# Substitutions in a nanobody designed against a DUF1818 family protein

The starting design is a nanobody that lays its CDR2 alongside a strand of the target, a DUF1818 family protein from unclassified Synechococcaceae. All structures and binding effects described here are computed, not measured.

Target sequence: MSPESQAQSAALKQGSGWRVGYRPARIFPALVGSDRWGAELTDSEWQAFVQGLNSLEQGMREAETHLMQGESITLEHTTDELTLTATGDPSCYQLFLQLHTGRRVEGGWDPESVLPLMQAVKALIRAG

Starting design: EVQLVESGGGLVQAGGSLRLSCVASGIIVEDNTLAWYRQPPGNERDWVATIRDHLTIKADSVKGRFTVSRDNAKNTLYLQMNSLEPEDTATYYCWDENSKIWGQGTLVTVSS

Co-folded model of the target and the binder:
Amino acid sequence: MSPESQAQSAALKQGSGWRVGYRPARIFPALVGSDRWGAELTDSEWQAFVQGLNSLEQGMREAETHLMQGESITLEHTTDELTLTATGDPSCYQLFLQLHTGRRVEGGWDPESVLPLMQAVKALIRAG
Amino acid sequence: EVQLVESGGGLVQAGGSLRLSCVASGIIVEDNTLAWYRQPPGNERDWVATIRDHLTIKADSVKGRFTVSRDNAKNTLYLQMNSLEPEDTATYYCWDENSKIWGQGTLVTVSS
């Protein structure tokens, strides 16, 4: 097993530059963030975050068939609760979260963290 | 019949802002993939930005300066243009991917 799998045996998963967790039956069941910041999300905000990651991943796949090598783009997934922004190219992009609620949290992930983060989110969704 | 009508173009000084509108009929903006393109004088039409569902995609040349959005109640697509540069001078077109229909275009001129 990888070190990341062992560190993620409970409701919290983490790796270099990212962490994500979900525990139901709380006002803020979700935690997302990096090594240096974290945001607790309501269930509604968590669902928007998951939807946003899926939307950006799919948008990057679609863009890949039309982009020149080395070309950079910006994708934004926006709902009433949050904006998720992906900047870069389909193989290497950073991610940035902006919550639109009263807490107004903002935070980003470096490109190296994005794929492992997305995989961890998918694993949390399947477990729950 | 699908129809797209752009407006909001004009003359603006470098550093200024404009908001373009594209009013649609015959389609529902919320359900379709719509885009902004621009054609600089003497050049071919270039892609600027696309909106579909909750997703927006922008060309690198306009990152941080242009924002695409829509008002579903008015069936209207917007392009908010900030920090305009003379290189942004072009006729701006709204385009619907499904119907392949273009609007008539609206001219934006950015003076130095």
């Amino acid at each position: 097993m990888s070190p990341e799998s062992q560190a993620q045996s409970a409701a919290l998963k983490q790796g270099s530059g990212w962490r994500v967790g979900y525990r139901p039956a709380r006002i803020f069941p979700a935690l997302v963030g990096s090594d240096r910041w974290g945001a607790e999300l309501t269930d509604s905000e968590w669902q928007a975050f998951v939807q946003g990651l899926n939307s950006l991943e799919q948008g990057m796949r679609e863009a890949e068939t039309h982009l020149m090598q080395g070309e950079s783009i910006t994708l934004e997934h926006t709902t009433d609760e949050l904006t998720l922004t992906a900047t870069g190219d389909p193989s290497c992009y950073q991610l940035f979260l902006q919550l639109h609620t009263g807490r107004r949290v903002e935070g980003g992930w470096d490109p190296e963290s994005v794929l492992p983060l997305m995989q961890a989110v998918k694993a949390l969704i399947r477990a729950g | 019949e699908v129809q797209l009508v752009e407006s909001g173009g004009g003359l603006v000084q470098a550093g200024g802002s404009l908001r373009l509108s594209c009013v649609a009929s015959g389609i529902i903006v919320e359900d379709n993939t719509l885009a902004w393109y621009r054609q600089p004088p003497g050049n071919e039409r270039d892609w600027v930005a696309t909106i579909r569902d909750h997703l927006t995609i922008k060309a690198d040349s306009v990152k941080g300066r242009f924002t695409v959005s829509r008002d579903n109640a008015k069936n209207t697509l917007y392009l908010q243009m900030n920090s305009l540069e003379p290189e942004d001078t072009a006729t701006y077109y709204c385009w619907d991917e499904n119907s392949k229909i273009w609007g008539q275009g609206t001219l934006v001129t950015v003076s130095s």

Numbering runs sequentially along each chain. The binder's His54, Thr56 and Lys58 form backbone-to-backbone hydrogen bonds with the target's Thr78, Glu76 and Thr74, respectively, as paired beta strands do. Between them, binder Leu55 and Ile57 rest against target Leu75. Binder Arg52 makes a salt bridge to Glu62 on a target helix, and Lys58 makes another to target Glu76. From the framework, Asp60 touches the target's loop residue Ser72.

Each round alters the parent sequence, meaning the best design so far, and is judged against it.

## Round 1: arginine 52 to serine, threonine 56 to serine

With both serines, the predicted grip on the target is looser than before. No reliable bound arrangement emerges. Serine is too short and lacks the charge to reproduce Arg52's salt bridge with target Glu62, a plausible cost, although the loss of threonine's strand-favoring branch at 56 could also matter. The parent sequence stays.

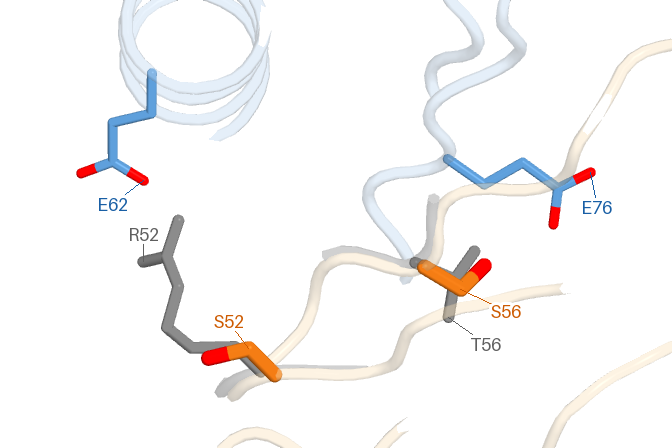
Arginine 52 to serine and threonine 56 to serine near target Glu62 and Glu76, with old side chains gray, new ones orange and target residues blue. Only one of the repeated predictions is pictured each time, with dashes for its possible hydrogen bonds; the description keeps to bonds found in a majority of the models.

## Round 2: arginine 52 to methionine, histidine 54 to asparagine

The binder carrying this pair is predicted to outperform the parent sequence. Met52 gives up the salt bridge and only grazes target Gln58 and Glu62. Asn54 keeps the backbone pairing with target Thr78 and the packing on His77, but loses Thr79.

Elsewhere, binder Trp47 meets target His66 and binder Leu55 reaches His77, while Lys58 loses its salt bridge and binder Glu97 approaches the like-charged target Glu62. These mixed changes do not clearly explain the gain. Both substitutions are carried forward.

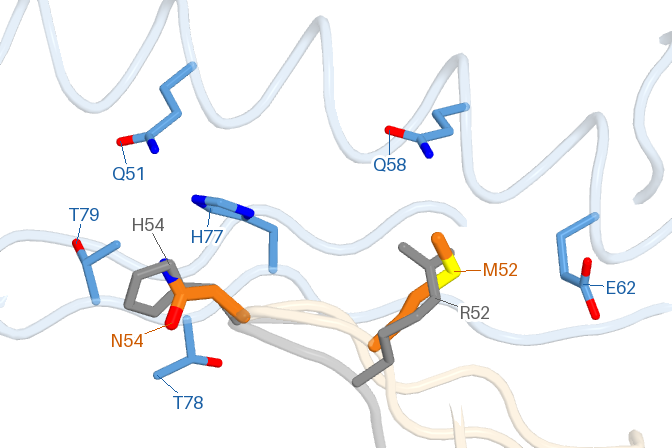
Arginine 52 to methionine and histidine 54 to asparagine, with target Gln58, Glu62, His77 and Thr78.

## Round 3: leucine 55 to tryptophan

Tryptophan at 55 is predicted to bind far more loosely than the parent sequence. Leucine lies against target Leu75 and His77, whereas the variant finds no dependable placement. The large, rigid indole probably cannot fit where the strand runs beside the helix. Leu55 stays.

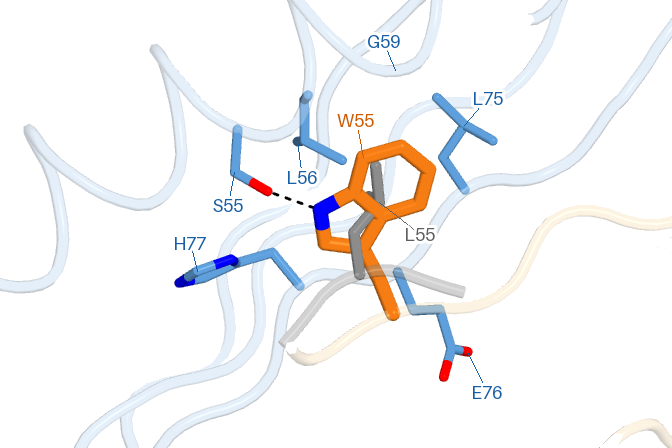
Leucine 55 to tryptophan, with target Ser55, Gly59, Leu75 and His77.

## Round 4: leucine 55 to isoleucine, isoleucine 57 to arginine

Versus the parent sequence, this pair is predicted to bind far worse. The docking becomes uncertain. Isoleucine branches closer to the backbone than leucine, and arginine brings a charge where Ile57 packs on target Gly59, Glu62 and Leu75. Either could spoil the fit around Leu75, and neither is kept.

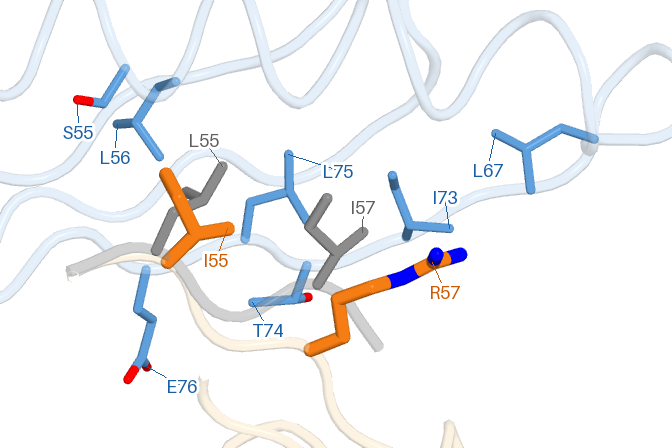
Leucine 55 to isoleucine and isoleucine 57 to arginine, with target Leu56, Ile73 and Leu75.

## Round 5: isoleucine 57 to methionine, alanine 59 to threonine

With these substitutions, the complex is expected to form more readily. Met57 still packs on target Gly59 and Leu75 but no longer on Glu62. Binder Thr59 brushes target Glu71 and Ser72, where alanine makes no lasting contact. Flexible, nonpolar methionine may settle better into the space that a glycine leaves on a helix, though the effects cannot be separated here. Both enter the parent sequence.

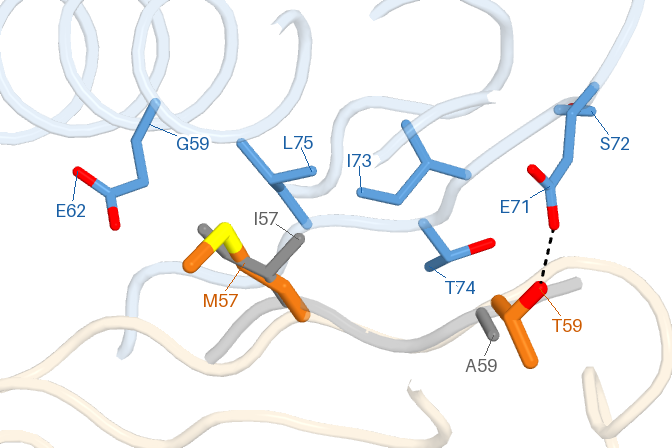
Isoleucine 57 to methionine and alanine 59 to threonine, with target Gly59, Glu71, Ser72 and Leu75.

## Round 6: threonine 56 to asparagine

The Asn56 variant's predicted grip is about as tight as before. Its backbone pairs with target Glu76 just as threonine's does, suggesting that the side chain matters little. Binder Asp60 gains contacts with target Ser72 and Ile73 without evident benefit. Thr56 stays.

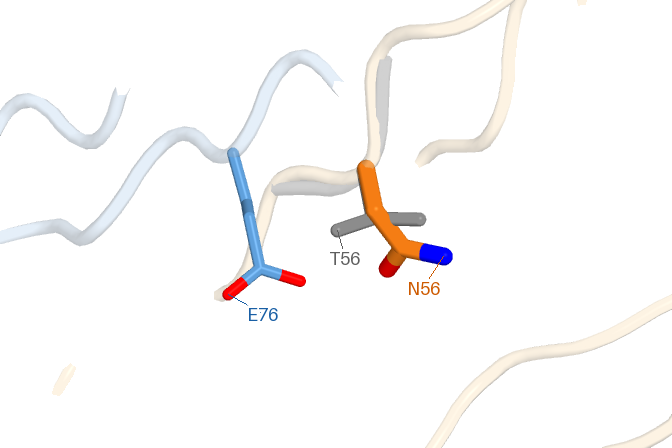
Threonine 56 to asparagine beside target Glu76.

## Round 7: leucine 55 to phenylalanine, methionine 57 to aspartate

This doubly substituted binder falls far short of the parent sequence in predicted binding. It has no trustworthy pose. Both original side chains cover target Leu75, so a rigid ring at one position and a carboxylate, costly to strip of water, at the other are each plausible causes. Neither is kept.

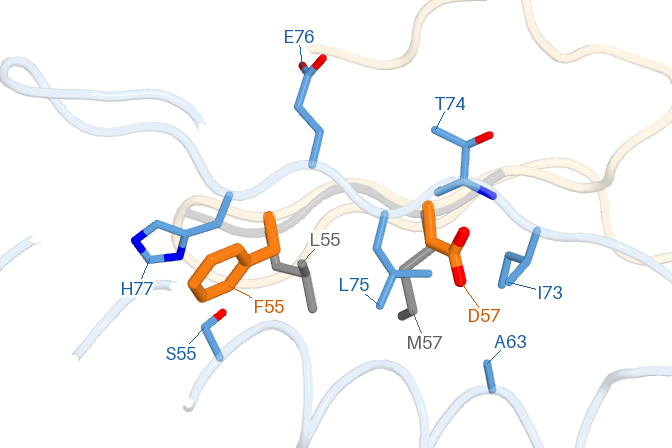
Leucine 55 to phenylalanine and methionine 57 to aspartate, laid onto the earlier design's pose, with target Ala63, Leu75 and His77.

## Round 8: leucine 55 to tyrosine

Tyrosine at 55 is expected to make binding far looser. Leucine's packing on target Leu75 and His77 gives way to an unresolved interface. As with tryptophan, the likely problem is an aromatic ring in a space shaped for leucine. The parent sequence is unchanged.

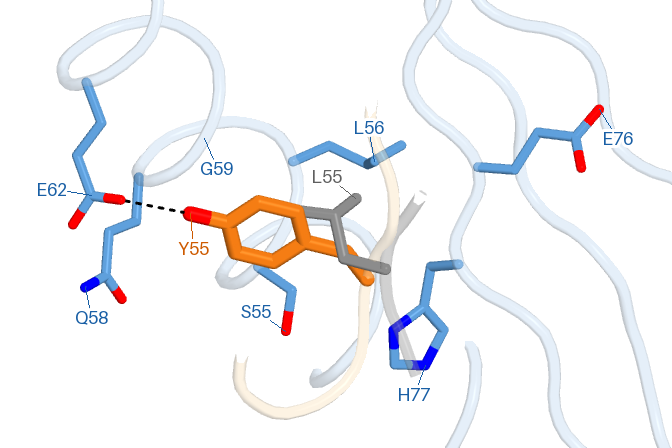
Leucine 55 to tyrosine, with target Ser55, Leu56, Gly59 and His77.

## Round 9: threonine 56 to tyrosine

Versus the parent sequence, Tyr56 is predicted to bind about equally well. The backbone bond to target Glu76 survives, and binder Met57 and Asp60 pick up contacts with target Ala63, Ser72 and Ile73. Side chains alternate sides along a strand, so position 56 probably points away from the packed face, leaving room for a ring that position 55 rejects. Thr56 stays.

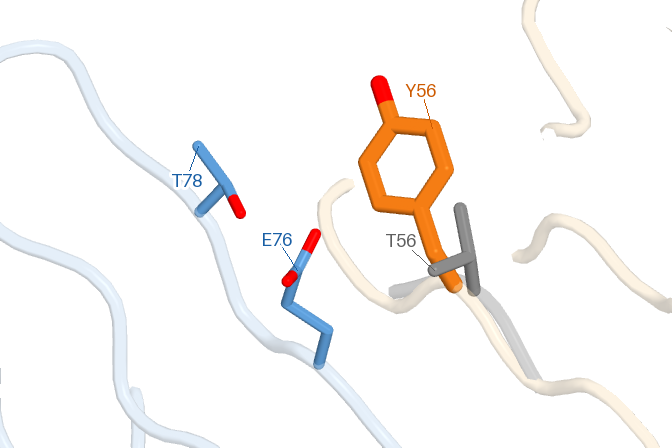
Threonine 56 to tyrosine, with target Glu76 and Thr78.

## Round 10: leucine 55 to alanine, threonine 56 to asparagine

If the binder takes this pair, the complex is expected to form far less readily. No convincing pose remains. Asn56 alone is neutral in round 6, which points to Ala55: a methyl group probably cannot cover target Leu75 and His77. Shrinking this side chain appears no more acceptable than enlarging it, and the pair is dropped.

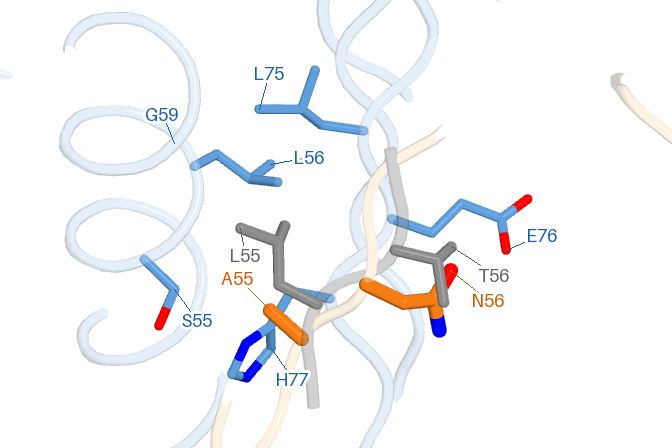
Leucine 55 to alanine and threonine 56 to asparagine, with target Leu75, Glu76 and His77.

## Round 11: asparagine 54 to histidine

With histidine restored, the modelled grip is neither clearly tighter nor looser. His54 keeps the pairing with target Thr78 and the packing on His77, and regains Thr79 and a further hydrogen bond to the Thr78 backbone. The contacts shared by both residues seem to be the ones that count. Asn54 stays.

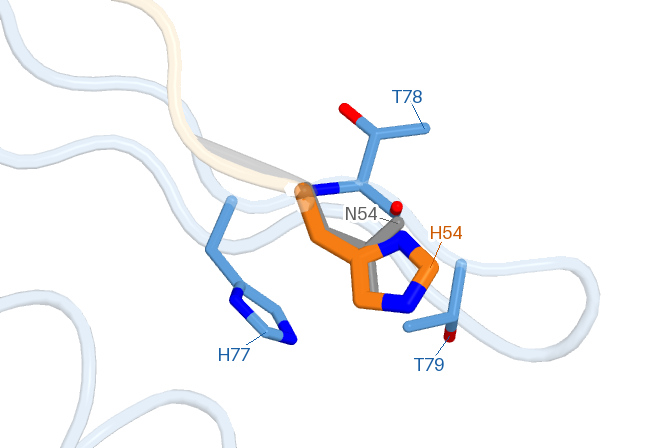
Asparagine 54 to histidine, with target His77, Thr78 and Thr79.

## Round 12: asparagine 54 to histidine, threonine 59 to tyrosine

The binder carrying both is predicted to underperform the parent sequence. His54 behaves as in the previous round, so Tyr59 is the likelier cause. Yet it packs on target Leu67 and Glu71 and hydrogen bonds to Glu71 and the His66 backbone, much more than threonine's light touch. The contacts do not explain the loss, a reminder that touching more need not mean binding better. Neither substitution is kept.

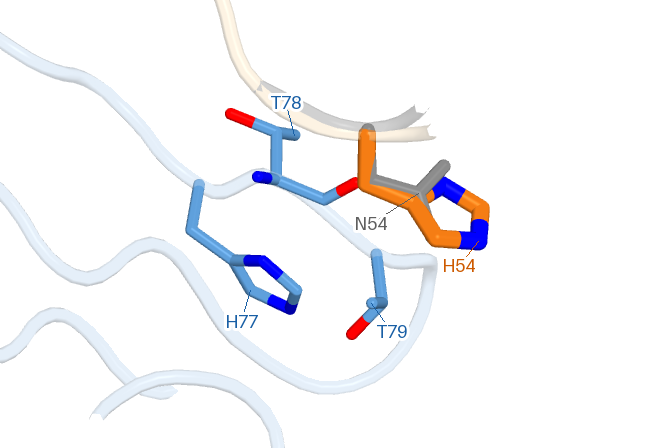
Asparagine 54 to histidine in this variant, with target His77, Thr78 and Thr79.

## Round 13: asparagine 54 to threonine, methionine 57 to glutamine

This combination comes out far looser than the parent sequence in the prediction. Its position on the target is undetermined. Glutamine resembles methionine in length but would set a polar amide against target Gly59 and Leu75. Branched Thr54 might also disturb the pairing with target Thr78. Both are discarded.

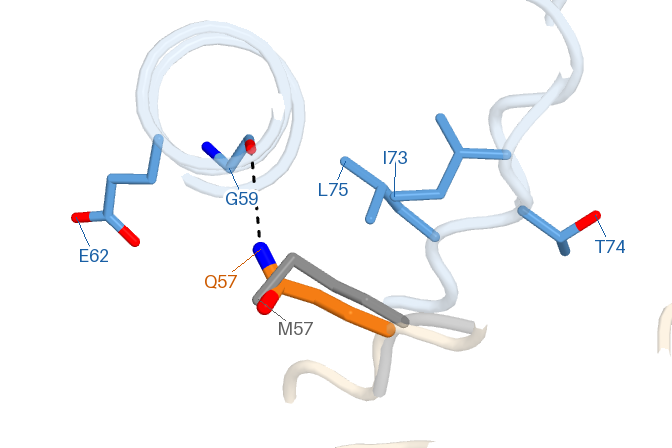
Methionine 57 to glutamine, with target Gly59, Glu62 and Leu75.

## Round 14: leucine 55 to phenylalanine, threonine 56 to serine

Versus the parent sequence, this pair is expected to bind far worse. No stable placement is found. Given the other aromatics at 55, Phe55 is the natural suspect for upsetting the packing on target Leu75, but Ser56 also appears in round 1's weaker variant and cannot be cleared. The parent sequence stays.

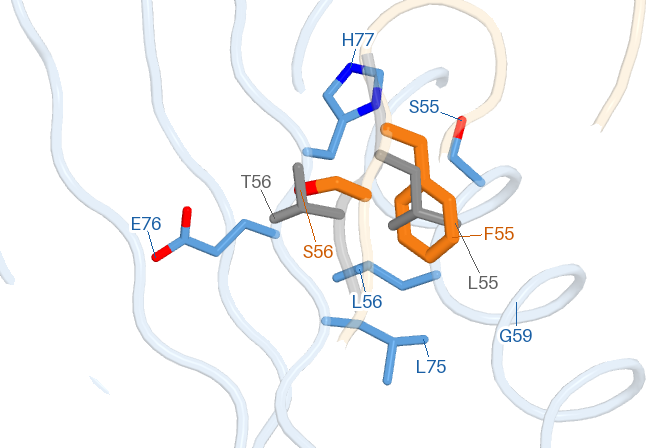
Leucine 55 to phenylalanine and threonine 56 to serine, with target Leu75, Glu76 and His77.

## Round 15: lysine 58 to isoleucine, threonine 59 to alanine

With these substitutions, the complex is predicted to form about as readily. Ile58 preserves the backbone bond to target Thr74, Ala59 loses threonine's faint contacts, and binder Lys63 now reaches Thr74. Unless the changes offset each other, neither side chain contributes much, which hints that Met57 accounts for round 5's gain. Lys58 and Thr59 remain.

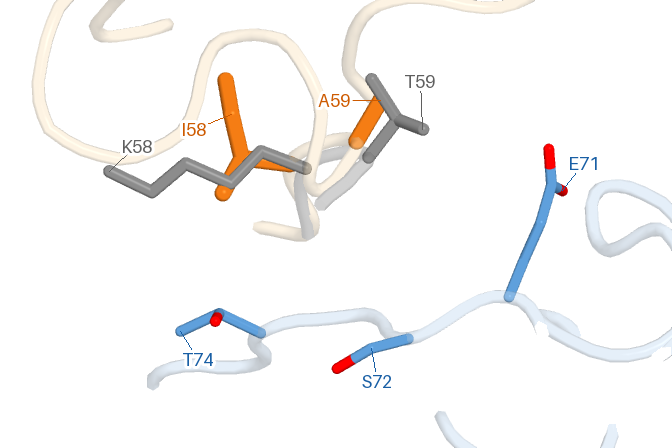
Lysine 58 to isoleucine and threonine 59 to alanine, with target Glu71, Ser72 and Thr74.

## Round 16: methionine 57 to threonine

The Thr57 variant's predicted grip is far looser than before. It has no well-defined pose. Branching is unlikely to be the problem, since isoleucine is accommodated here. More probably, threonine is too short and polar to cover target Gly59 and Leu75. Met57 stays.

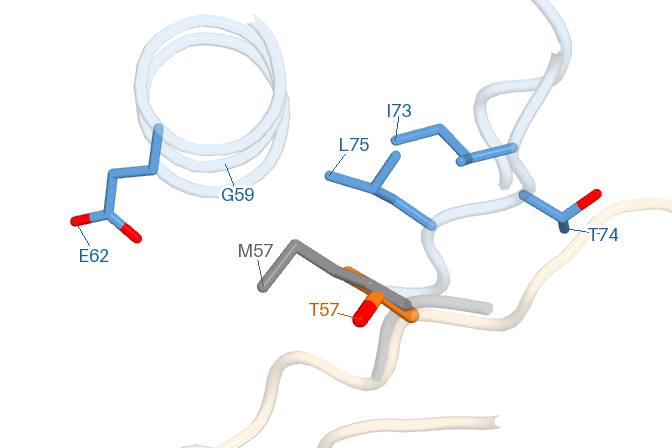
Methionine 57 to threonine, with target Gly59, Ile73 and Leu75.

## Round 17: methionine 52 to arginine

The binder with arginine restored is predicted to outperform the parent sequence. Met52 by now has no consistent target contact, whereas Arg52 re-forms the salt bridge with target Glu62. Binder Asp60 also gains contacts with target Ser72, Ile73 and Thr74, but these appear in round 12's weaker variant too, so charge pairing is the likelier explanation. Round 2 may therefore have gained despite losing the arginine. Arg52 is carried forward.

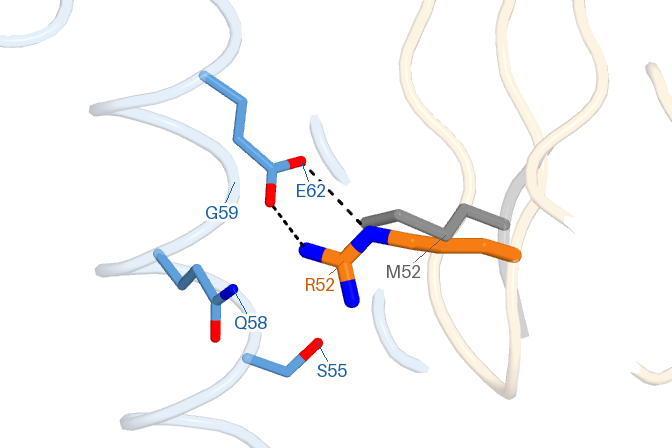
Methionine 52 to arginine, with target Gln58, Gly59 and Glu62.

## The resulting design

The best design overall is the round 17 variant: EVQLVESGGGLVQAGGSLRLSCVASGIIVEDNTLAWYRQPPGNERDWVATIRDNLTMKTDSVKGRFTVSRDNAKNTLYLQMNSLEPEDTATYYCWDENSKIWGQGTLVTVSS

It differs from the start by histidine 54 to asparagine, isoleucine 57 to methionine and alanine 59 to threonine. It is predicted to bind far better than the starting design, although confidence in its modelled interface is only moderate.

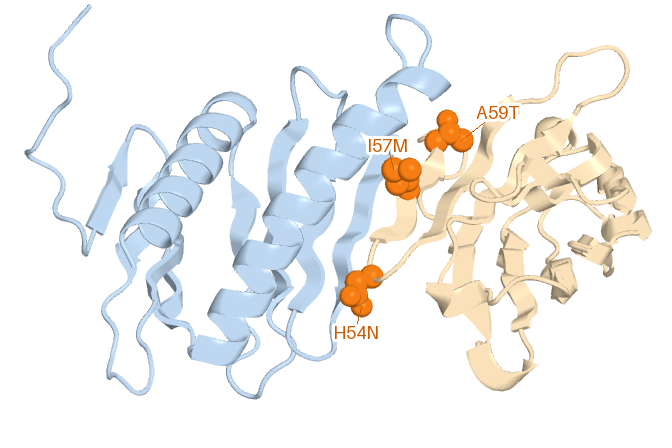
The whole final complex, with the target pale blue, the binder pale orange and side chains that differ from the start as orange spheres.

## What this target wants from a binder

The predictions favor a CDR2 whose backbone at 54, 56 and 58 pairs with target Thr78, Glu76 and Thr74. These positions allow some variety: asparagine or histidine at 54, threonine, asparagine or tyrosine at 56, and apparently lysine or isoleucine at 58.

The demanding positions are those that cover target Leu75. Binder position 55 favors leucine, with every variant that replaces it predicted to bind far worse. Position 57 favors a sizeable nonpolar side chain, methionine or else isoleucine. Around this core, the predictions favor arginine at 52 opposite target Glu62, while framework Trp47 rests on target His66 and Ile73 and framework Asp60 engages target Ser72 to Thr74.

The choices they argue against are aromatic rings or alanine at 55, threonine at 57 and probably other polar or charged residues there, and probably tyrosine at 59, where alanine or threonine suffices.